# Designing a minibinder against the FdxN element excision controlling factor protein

The target was the FdxN element excision controlling factor protein from Bacteroidota.

Target sequence: MSEKRERYRQILLDLLQQWAAYTPVNLSEAEGQIIADLQRDHFQLVRLGWQGDAFVHNTVFHFDIKEDGKIWIQANWTDTDIAADLVSRGVEKNDIVLGFQPPRYRPYTGYATA

Starting binder sequence: MSLFSFFKRFDLYDPADRKKLQILRSLAISLLKLILKLKNPEKLIKELEERAKKVDPDNIDEAFEFFEEIIEAIEKEEEKEQ

Predicted complex (target, then binder):
Amino acid sequence: MSEKRERYRQILLDLLQQWAAYTPVNLSEAEGQIIADLQRDHFQLVRLGWQGDAFVHNTVFHFDIKEDGKIWIQANWTDTDIAADLVSRGVEKNDIVLGFQPPRYRPYTGYATA
Amino acid sequence: MSLFSFFKRFDLYDPADRKKLQILRSLAISLLKLILKLKNPEKLIKELEERAKKVDPDNIDEAFEFFEEIIEAIEKEEEKEQ
């Protein structure tokens, strides 16, 4: 396991913990759950619970660390530029892929295409 | 509301539209960053703002077509700057 991969793993966990602790005003009764497979490096934050009569069950983030050590952002359902946040935390731009983007748009993102 | 209209509301929950909106929101940030790196971004911004007035923001297909036009315009300006 490379030092870089372990560092990226810790960055993702720290980011998810910070977001899990945040309670949106309109979702004060729903909880944030971190769901992670540390053997395969799949990381999710899910918002879950009843807010009044509405059942909330949504992915907030989904990140993968692939075998080549790159972080794939598979889902970002927030208004935050989470790729830029990862860069500010020490992730190299060339190690980030916007996985939710069609391959033809990835060259224009400023991140890796794959 | 008729029962038929009520049941048709479930047909309006298309997960693919949600994913398309994620793509568009993220791409908009990326394209703006590219435009601002051009030597003369102000002219292109004004041209794109004029075109944007003709785009229906609630029509996802028109939004993608417009973003394709933005990409082409950026590439054209980058070629001129070489």
């Amino acid at each position: 396991m490379s030092e870089k991969r372990e560092r990226y793993r810790q960055i993702l966990l720290d980011l998810l913990q910070q977001w899990a602790a945040y309670t949106p005003v309109n979702l004060s009764e729903a909880e944030g759950q971190i769901i992670a497979d540390l053997q395969r490096d799949h990381f999710q934050l899910v918002r879950l619970g009843w807010q009044g009569d509405a059942f909330v069950h949504n992915t907030v983030f989904h990140f993968d660390i692939k075998e080549d050590g790159k972080i794939w952002i598979q889902a970002n359902w927030t208004d935050t530029d989470i790729a830029a946040d990862l860069v500010s935390r020490g992730v190299e731009k060339n190690d980030i892929v916007l996985g939710f983007q069609p391959p033809r748009y990835r060259p224009y993102t400023g991140y890796a295409t794959a | 509301m008729s029962l038929f209209s009520f049941f048709k509301r479930f047909d309006l929950y298309d997960p693919a539209d949600r994913k398309k909106l994620q793509i568009l929101r993220s791409l908009a940030i990326s394209l703006l960053k590219l435009i601002l790196k051009l030597k003369n971004p102000e002219k292109l911004i004004k041209e794109l703002e004029e075109r944007a007035k003709k785009v229906d923001p609630d029509n996802i297909d028109e939004a993608f077509e417009f973003f394709e036009e933005i990409i082409e315009a950026i590439e054209k300006e980058e070629e001129k700057e070489q």

All structures and outcomes were computed predictions, and none was confirmed by experiment.

## Trial 1

The starting binder served as the first reference, the best design so far. Its Ser30 was changed to Thr and Glu68 to Met. Ser30, on helix 2, had grazed target Tyr108 and Thr109, while Glu68, on helix 4, had formed a salt bridge with target Arg104 and a hydrogen bond with Tyr105.

With these replacements, predicted affinity fell sharply. No reliable binding pose emerged, possibly because methionine could supply neither polar interaction.

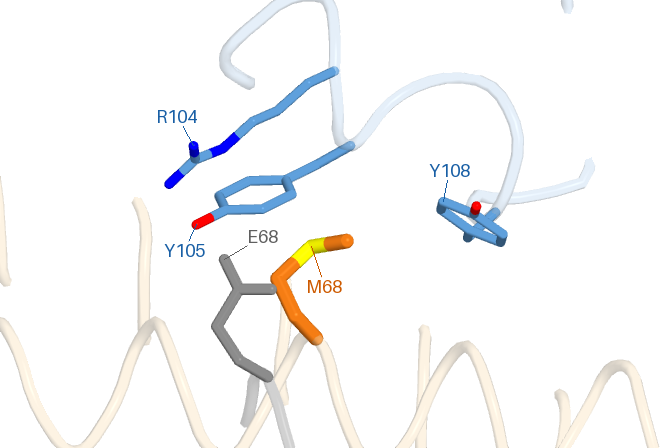
Glu68 to Met near target Arg104, Tyr105 and Tyr108, with the old side chain gray, the new one orange and target residues blue. In every panel, a dashed line is a polar contact in that particular model; the text goes by what most predictions agree on, which may be fewer bonds.

## Trial 2

Glu68 to Asp shortened the partner of target Arg104, and Ile71 to Lys replaced a side chain lying against target Tyr105 and Tyr108.

The pair was expected to weaken the complex greatly. The binder could not be placed with confidence, perhaps because burying a lysine charge against two aromatic rings was costly.

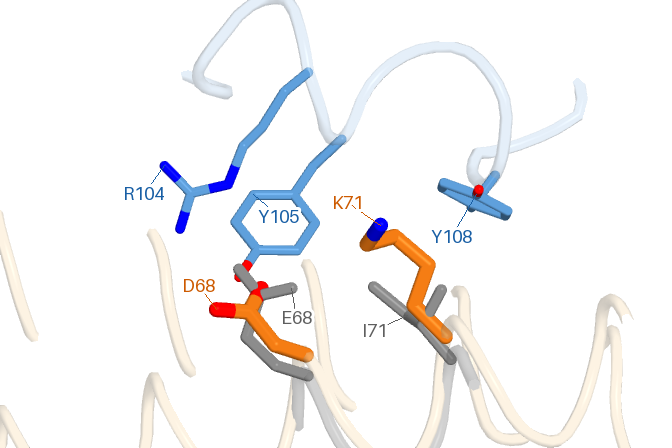
Glu68 to Asp and Ile71 to Lys beside target Arg104, Tyr105 and Tyr108.

## Trial 3

This trial combined Gln22 to His, Leu27 to Asp, Glu68 to Ile and Glu75 to Phe. Gln22 had hydrogen-bonded to the backbone of target Asn76, Leu27 and Glu68 had met target Tyr105, and Glu75 had hydrogen-bonded to target Tyr108.

The prediction placed the variant far below the reference. Its pose was uncertain, but a charge at nonpolar position 27 and the loss of one at 68 were plausible causes.

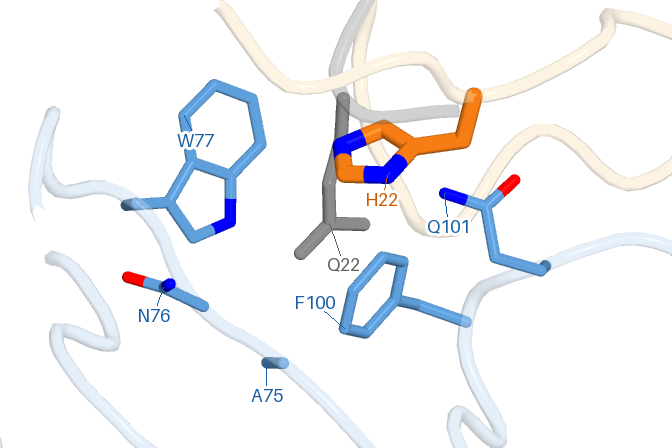
Gln22 to His near target Asn76, Trp77 and Phe100.

## Trial 4

The replacements were Gln22 to Met, Ser26 to Asp, Leu34 to Arg and Glu68 to Asp. On the target, Gln22 and Ser26 had both touched Phe100, Leu34 had touched Tyr108, and Glu68 had engaged Arg104 and Tyr105.

In this variant, predicted recognition of the target was poorer. Asp26 gained a hydrogen bond to target Gln101, and Asp68 kept both polar links. However, Met22 lacked the bond to target Asn76, and binder Lys33 lost its salt bridge to target Asp81. The losses may have outweighed the gains.

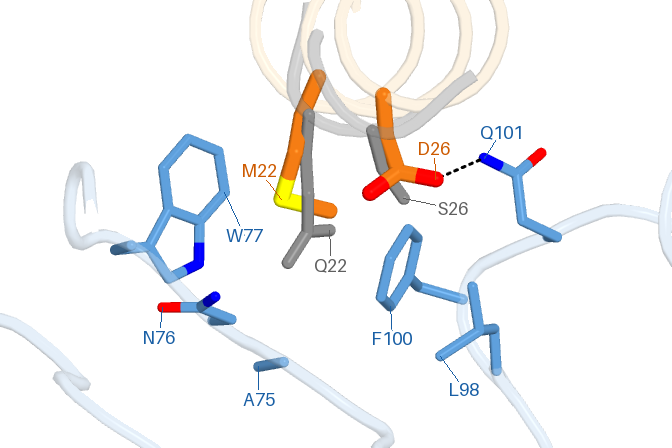
Gln22 to Met and Ser26 to Asp near target Asn76, Trp77, Phe100 and Gln101.

## Trial 5

Arg18 to Pro, Ser26 to Asp, Leu31 to Lys and Glu68 to Ser came together. The old residues had, respectively, leaned on target Trp77, touched Phe100, brushed Tyr108 and paired with Arg104.

Next to the reference, the variant was predicted to bind far worse. It had no dependable pose. Proline may have disturbed helix 2, and serine could not sustain a salt bridge.

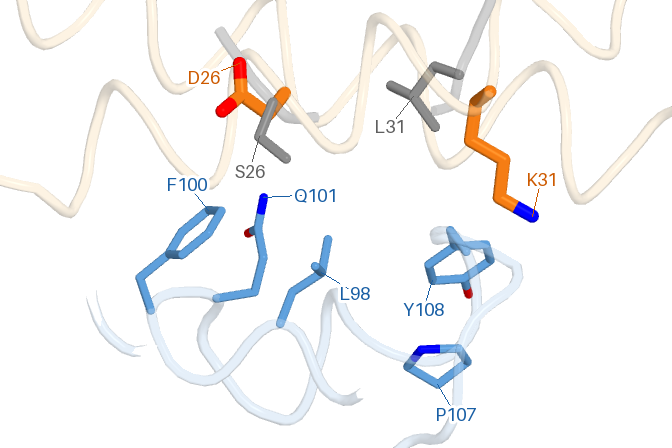
Ser26 to Asp and Leu31 to Lys, laid onto the reference pose, near target Phe100, Gln101 and Tyr108.

## Trial 6

Phe64 to Leu and Glu68 to Asp shrank two helix 4 side chains that had rested on target Tyr105.

After these replacements, computed affinity decreased. Both new residues still reached Tyr105 and the salt bridge survived, although binder Gln22 lost contact with target Trp77. Leucine may have covered the tyrosine less well, but the contacts offered no clear explanation.

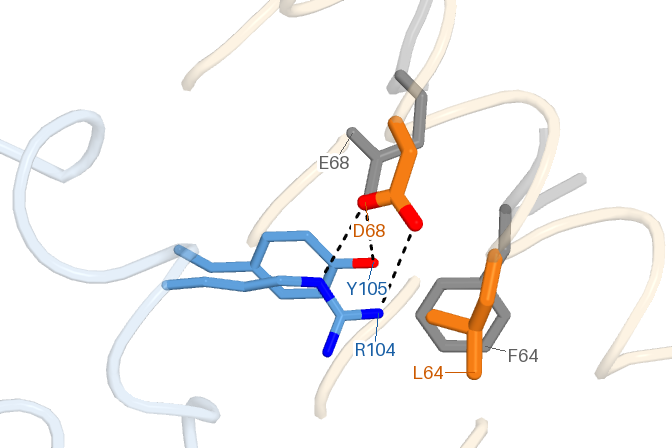
Phe64 to Leu and Glu68 to Asp beside target Arg104 and Tyr105.

## Trial 7

Lys33 to Tyr and Glu68 to Gln replaced the binder's salt-bridge partners for target Asp81 and Arg104, respectively.

A much weaker complex was expected, and no convincing arrangement was found. Glutamine is nearly glutamate's shape, which hinted that charge mattered, although the two lost bridges could not be assessed separately.

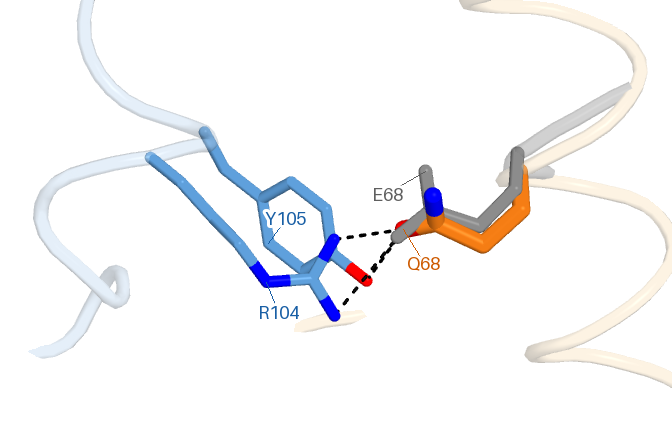
Glu68 to Gln beside target Arg104 and Tyr105.

## Trial 8

The binder received Lys19 to Val, Gln22 to Glu, Leu31 to His and Glu75 to His. Lys19 and Gln22 had lain against target Trp77, while Leu31 had skimmed target Tyr108 and Glu75 had hydrogen-bonded to it.

The calculation put this set far below the reference, without a trustworthy pose. One possible cause was that glutamate at 22, unlike glutamine, brought a charge against the target's aromatic rings.

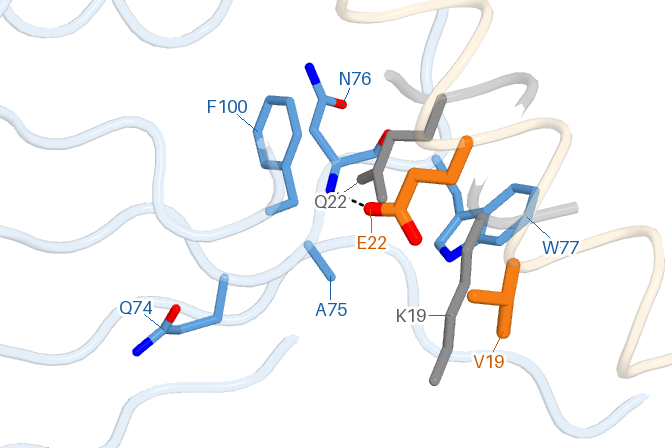
Gln22 to Glu and Lys19 to Val near target Asn76, Trp77 and Phe100.

## Trial 9

Ile23 to Ala was paired with Leu36 to Lys, both on helix 2. Ile23 had nestled among target Phe100, Pro102 and Tyr105, with its backbone hydrogen-bonded to Gln101. Leu36 had made no lasting contact.

Modelled recognition was far poorer, and the binder's position was unresolved. Alanine probably left a hydrophobic hollow unfilled, though an effect of Lys36 could not be excluded.

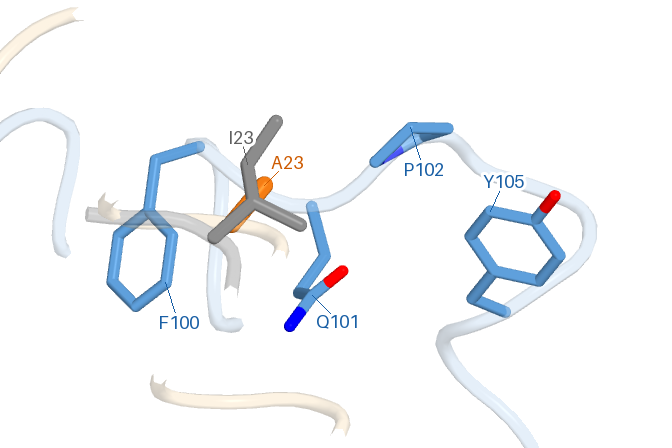
Ile23 to Ala among target Phe100, Gln101, Pro102 and Tyr105.

## Trial 10

Arg18 to Ile changed a residue lying on target Trp77, and Glu68 to Lys reversed the charge facing target Arg104.

Compared with the reference, this variant was predicted to bind much worse. No pose was credible, and repulsion between Lys68 and the target arginine was a likely contributor.

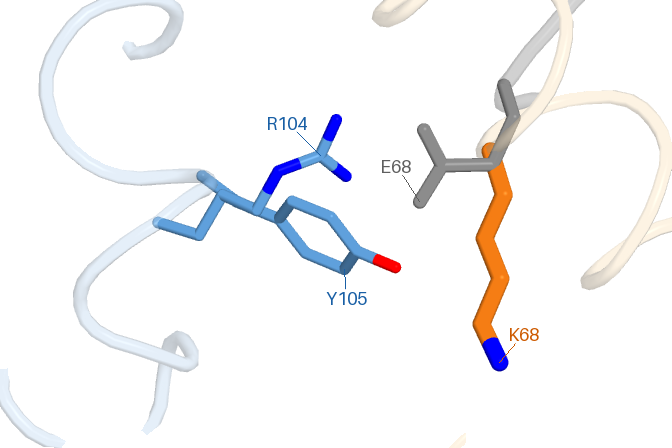
Glu68 to Lys beside target Arg104 and Tyr105.

## Trial 11

Lys19 to Glu and Lys53 to Glu reversed two binder charges. Lys19 had rested on target Trp77, whereas Lys53, on helix 3, had no stable target contact.

With both reversals, predicted affinity stayed about the same, and the starting design remained the reference. Glu19 only grazed Trp77, suggesting that lysine's contact there was dispensable.

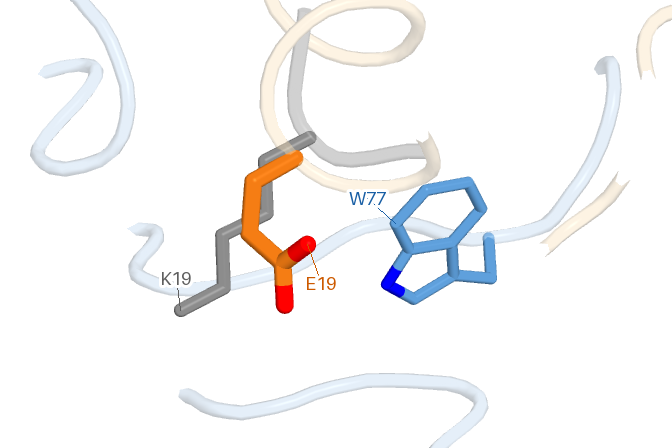
Lys19 to Glu beside target Trp77.

## Trial 12

Ser30 to His and Leu34 to Trp enlarged two helix 2 residues. Ser30 had brushed target Tyr108 and Thr109, and Leu34 had sat against Tyr108.

The replacements were expected to weaken the complex. Yet His30 reached target Leu98, Thr109 and Tyr111, and Trp34 stayed on Tyr108. The contacts did not explain the decline, although the bulkier rings may have fitted awkwardly.

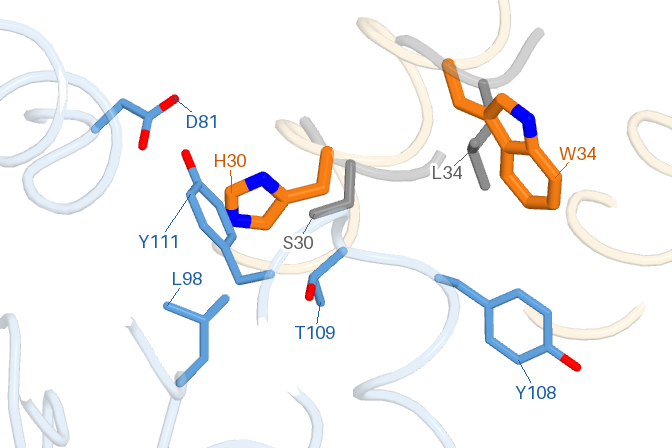
Ser30 to His and Leu34 to Trp near target Leu98, Tyr108, Thr109 and Tyr111.

## Trial 13

Gln22 to Val and Glu75 to Gln altered residues that had hydrogen-bonded to target Asn76 and Tyr108, respectively.

The prediction ranked the variant below the reference. Val22 still touched target Trp77 and Phe100 but lost the hydrogen bond, while Gln75 kept its bond but no longer lay against Tyr108. Short, branched valine may have suited this helical site poorly.

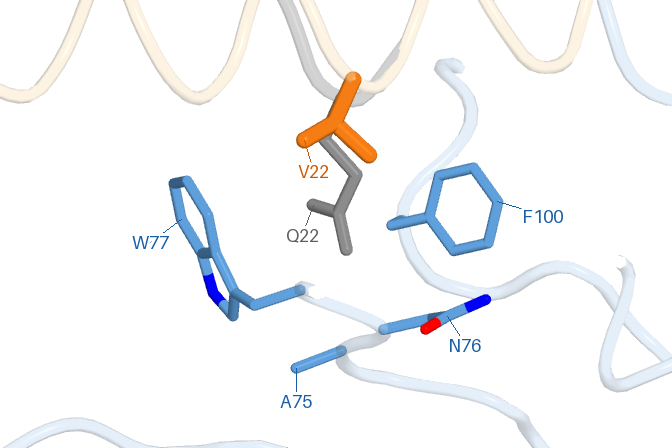
Gln22 to Val near target Asn76, Trp77 and Phe100.

## Trial 14

Lys19 to Glu returned, this time with Asp58 to Asn. Lys19 had contacted target Trp77, and Asp58, in a binder loop, had no persistent partner on the target.

Predicted recognition was better, and the variant became the reference. Glu19 lay against Trp77 and Asn58 made no steady contact, leaving the gain unexplained by the interface. The contrast with trial 11 suggested that the accompanying replacement mattered, perhaps through net charge or loop conformation.

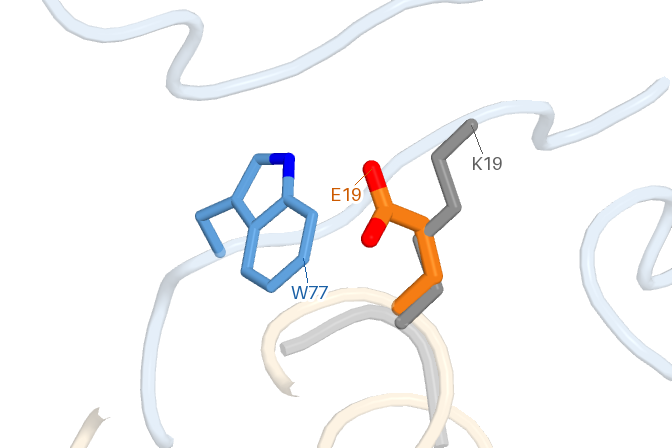
Lys19 to Glu next to target Trp77.

## Trial 15

Gln22 to Met and Ala52 to Gly were made on the new reference. Gln22 had bonded to the backbone of target Asn76 and touched Trp77 and Phe100. Ala52, on helix 3, had no regular target contact.

Next to the reference, the variant was predicted to bind better, and both replacements were carried forward. Met22 gave up the hydrogen bond but lay across target Ala75, Asn76, Trp77 and Phe100, while Gly52 gained no contact. A long, flexible, nonpolar chain plausibly suited this patch, though it was never tested alone and had accompanied a decline in trial 4.

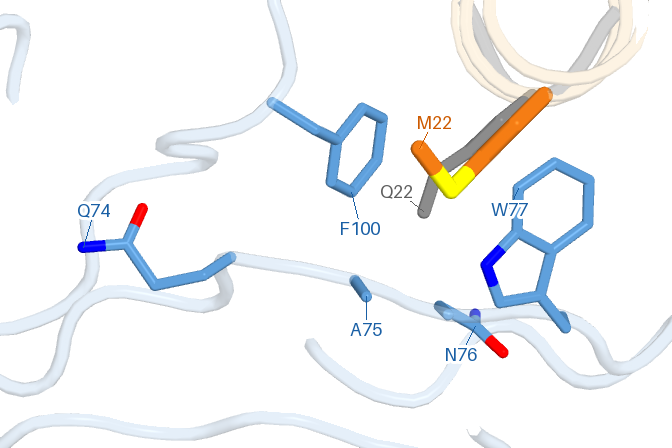
Gln22 to Met near target Ala75, Asn76, Trp77 and Phe100.

## Trial 16

Ser30 to Ala was combined with Lys33 to Asn. Ser30 had lightly touched target Tyr108 and Thr109, and Lys33 had paired with target Asp81.

With these replacements, predicted affinity dropped steeply, so neither was kept. Ala30 settled against Thr109, but Asn33 held no steady contact. The missing salt bridge was the likelier cause, consistent with trials 4 and 7.

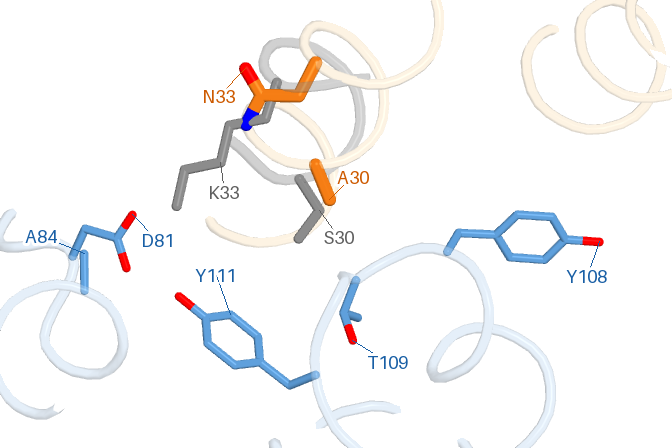
Ser30 to Ala and Lys33 to Asn near target Asp81, Tyr108 and Thr109.

## Trial 17

The replacements were Leu32 to Arg, Leu34 to Arg, Glu68 to Asp and Glu75 to Val. Leu32 had made no consistent contact, Leu34 and Glu75 had met target Tyr108, and Glu68 had engaged target Arg104 and Tyr105.

The set was expected to strengthen the complex and became the reference. Arg34 lay on Tyr108, Val75 merely brushed it, and Arg32 found no steady partner. Asp68 retained the salt bridge and hydrogen bond, while binder Ile29 and Ser30 gained contacts with target Asp81 and Thr109, respectively. Helix 2 may have seated more closely, but no single replacement could be credited, since Arg34 and Asp68 had also appeared in poorer variants.

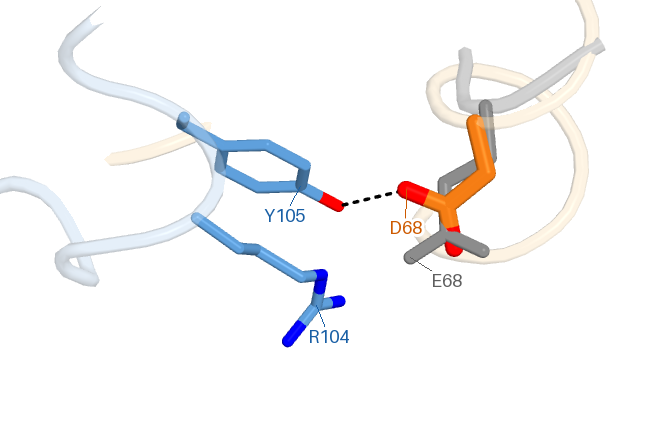
Glu68 to Asp beside target Arg104 and Tyr105.

## The final design and what the target favored

The best design carried the replacements from trials 14, 15 and 17. It ranked far above the start, with a confidently predicted interface.

Final binder sequence: MSLFSFFKRFDLYDPADREKLMILRSLAISLRKRILKLKNPEKLIKELEERGKKVDPNNIDEAFEFFDEIIEAIVKEEEKEQ

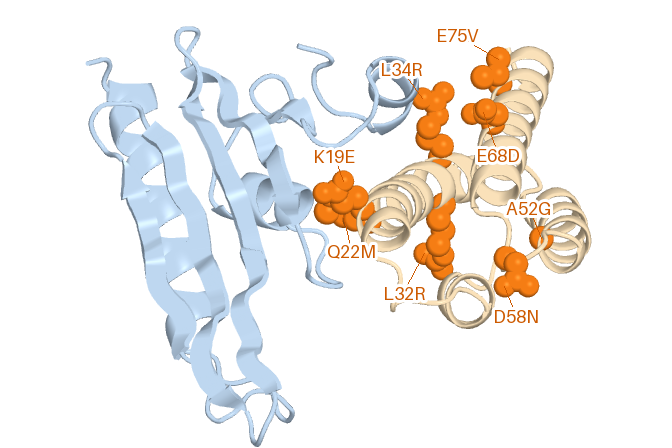
The final complex, with the target pale blue, the binder pale orange and side chains that differ from the start as orange spheres.

The predictions favored a nonpolar core on binder helices 2 and 4. Met22 covered target Trp77 and Phe100, Ile23 sat among target Phe100, Pro102 and Tyr105, and binder Leu27, Phe64 and Ile71 gathered around that same tyrosine. Two salt bridges flanked this core, calling for lysine at 33 opposite target Asp81 and glutamate or aspartate at 68 opposite target Arg104. Small serines sufficed at binder positions 26 and 30, while long charged side chains at 18, 19 and 34 could rest on the target's aromatic rings.

Because replacements always came in groups, the warnings remained inferences. The predictions disfavored removing either salt bridge, shrinking Ile23 or Phe64, placing charges at 22, 26, 27 or 71, and adding bulky rings at 30 and 34 together.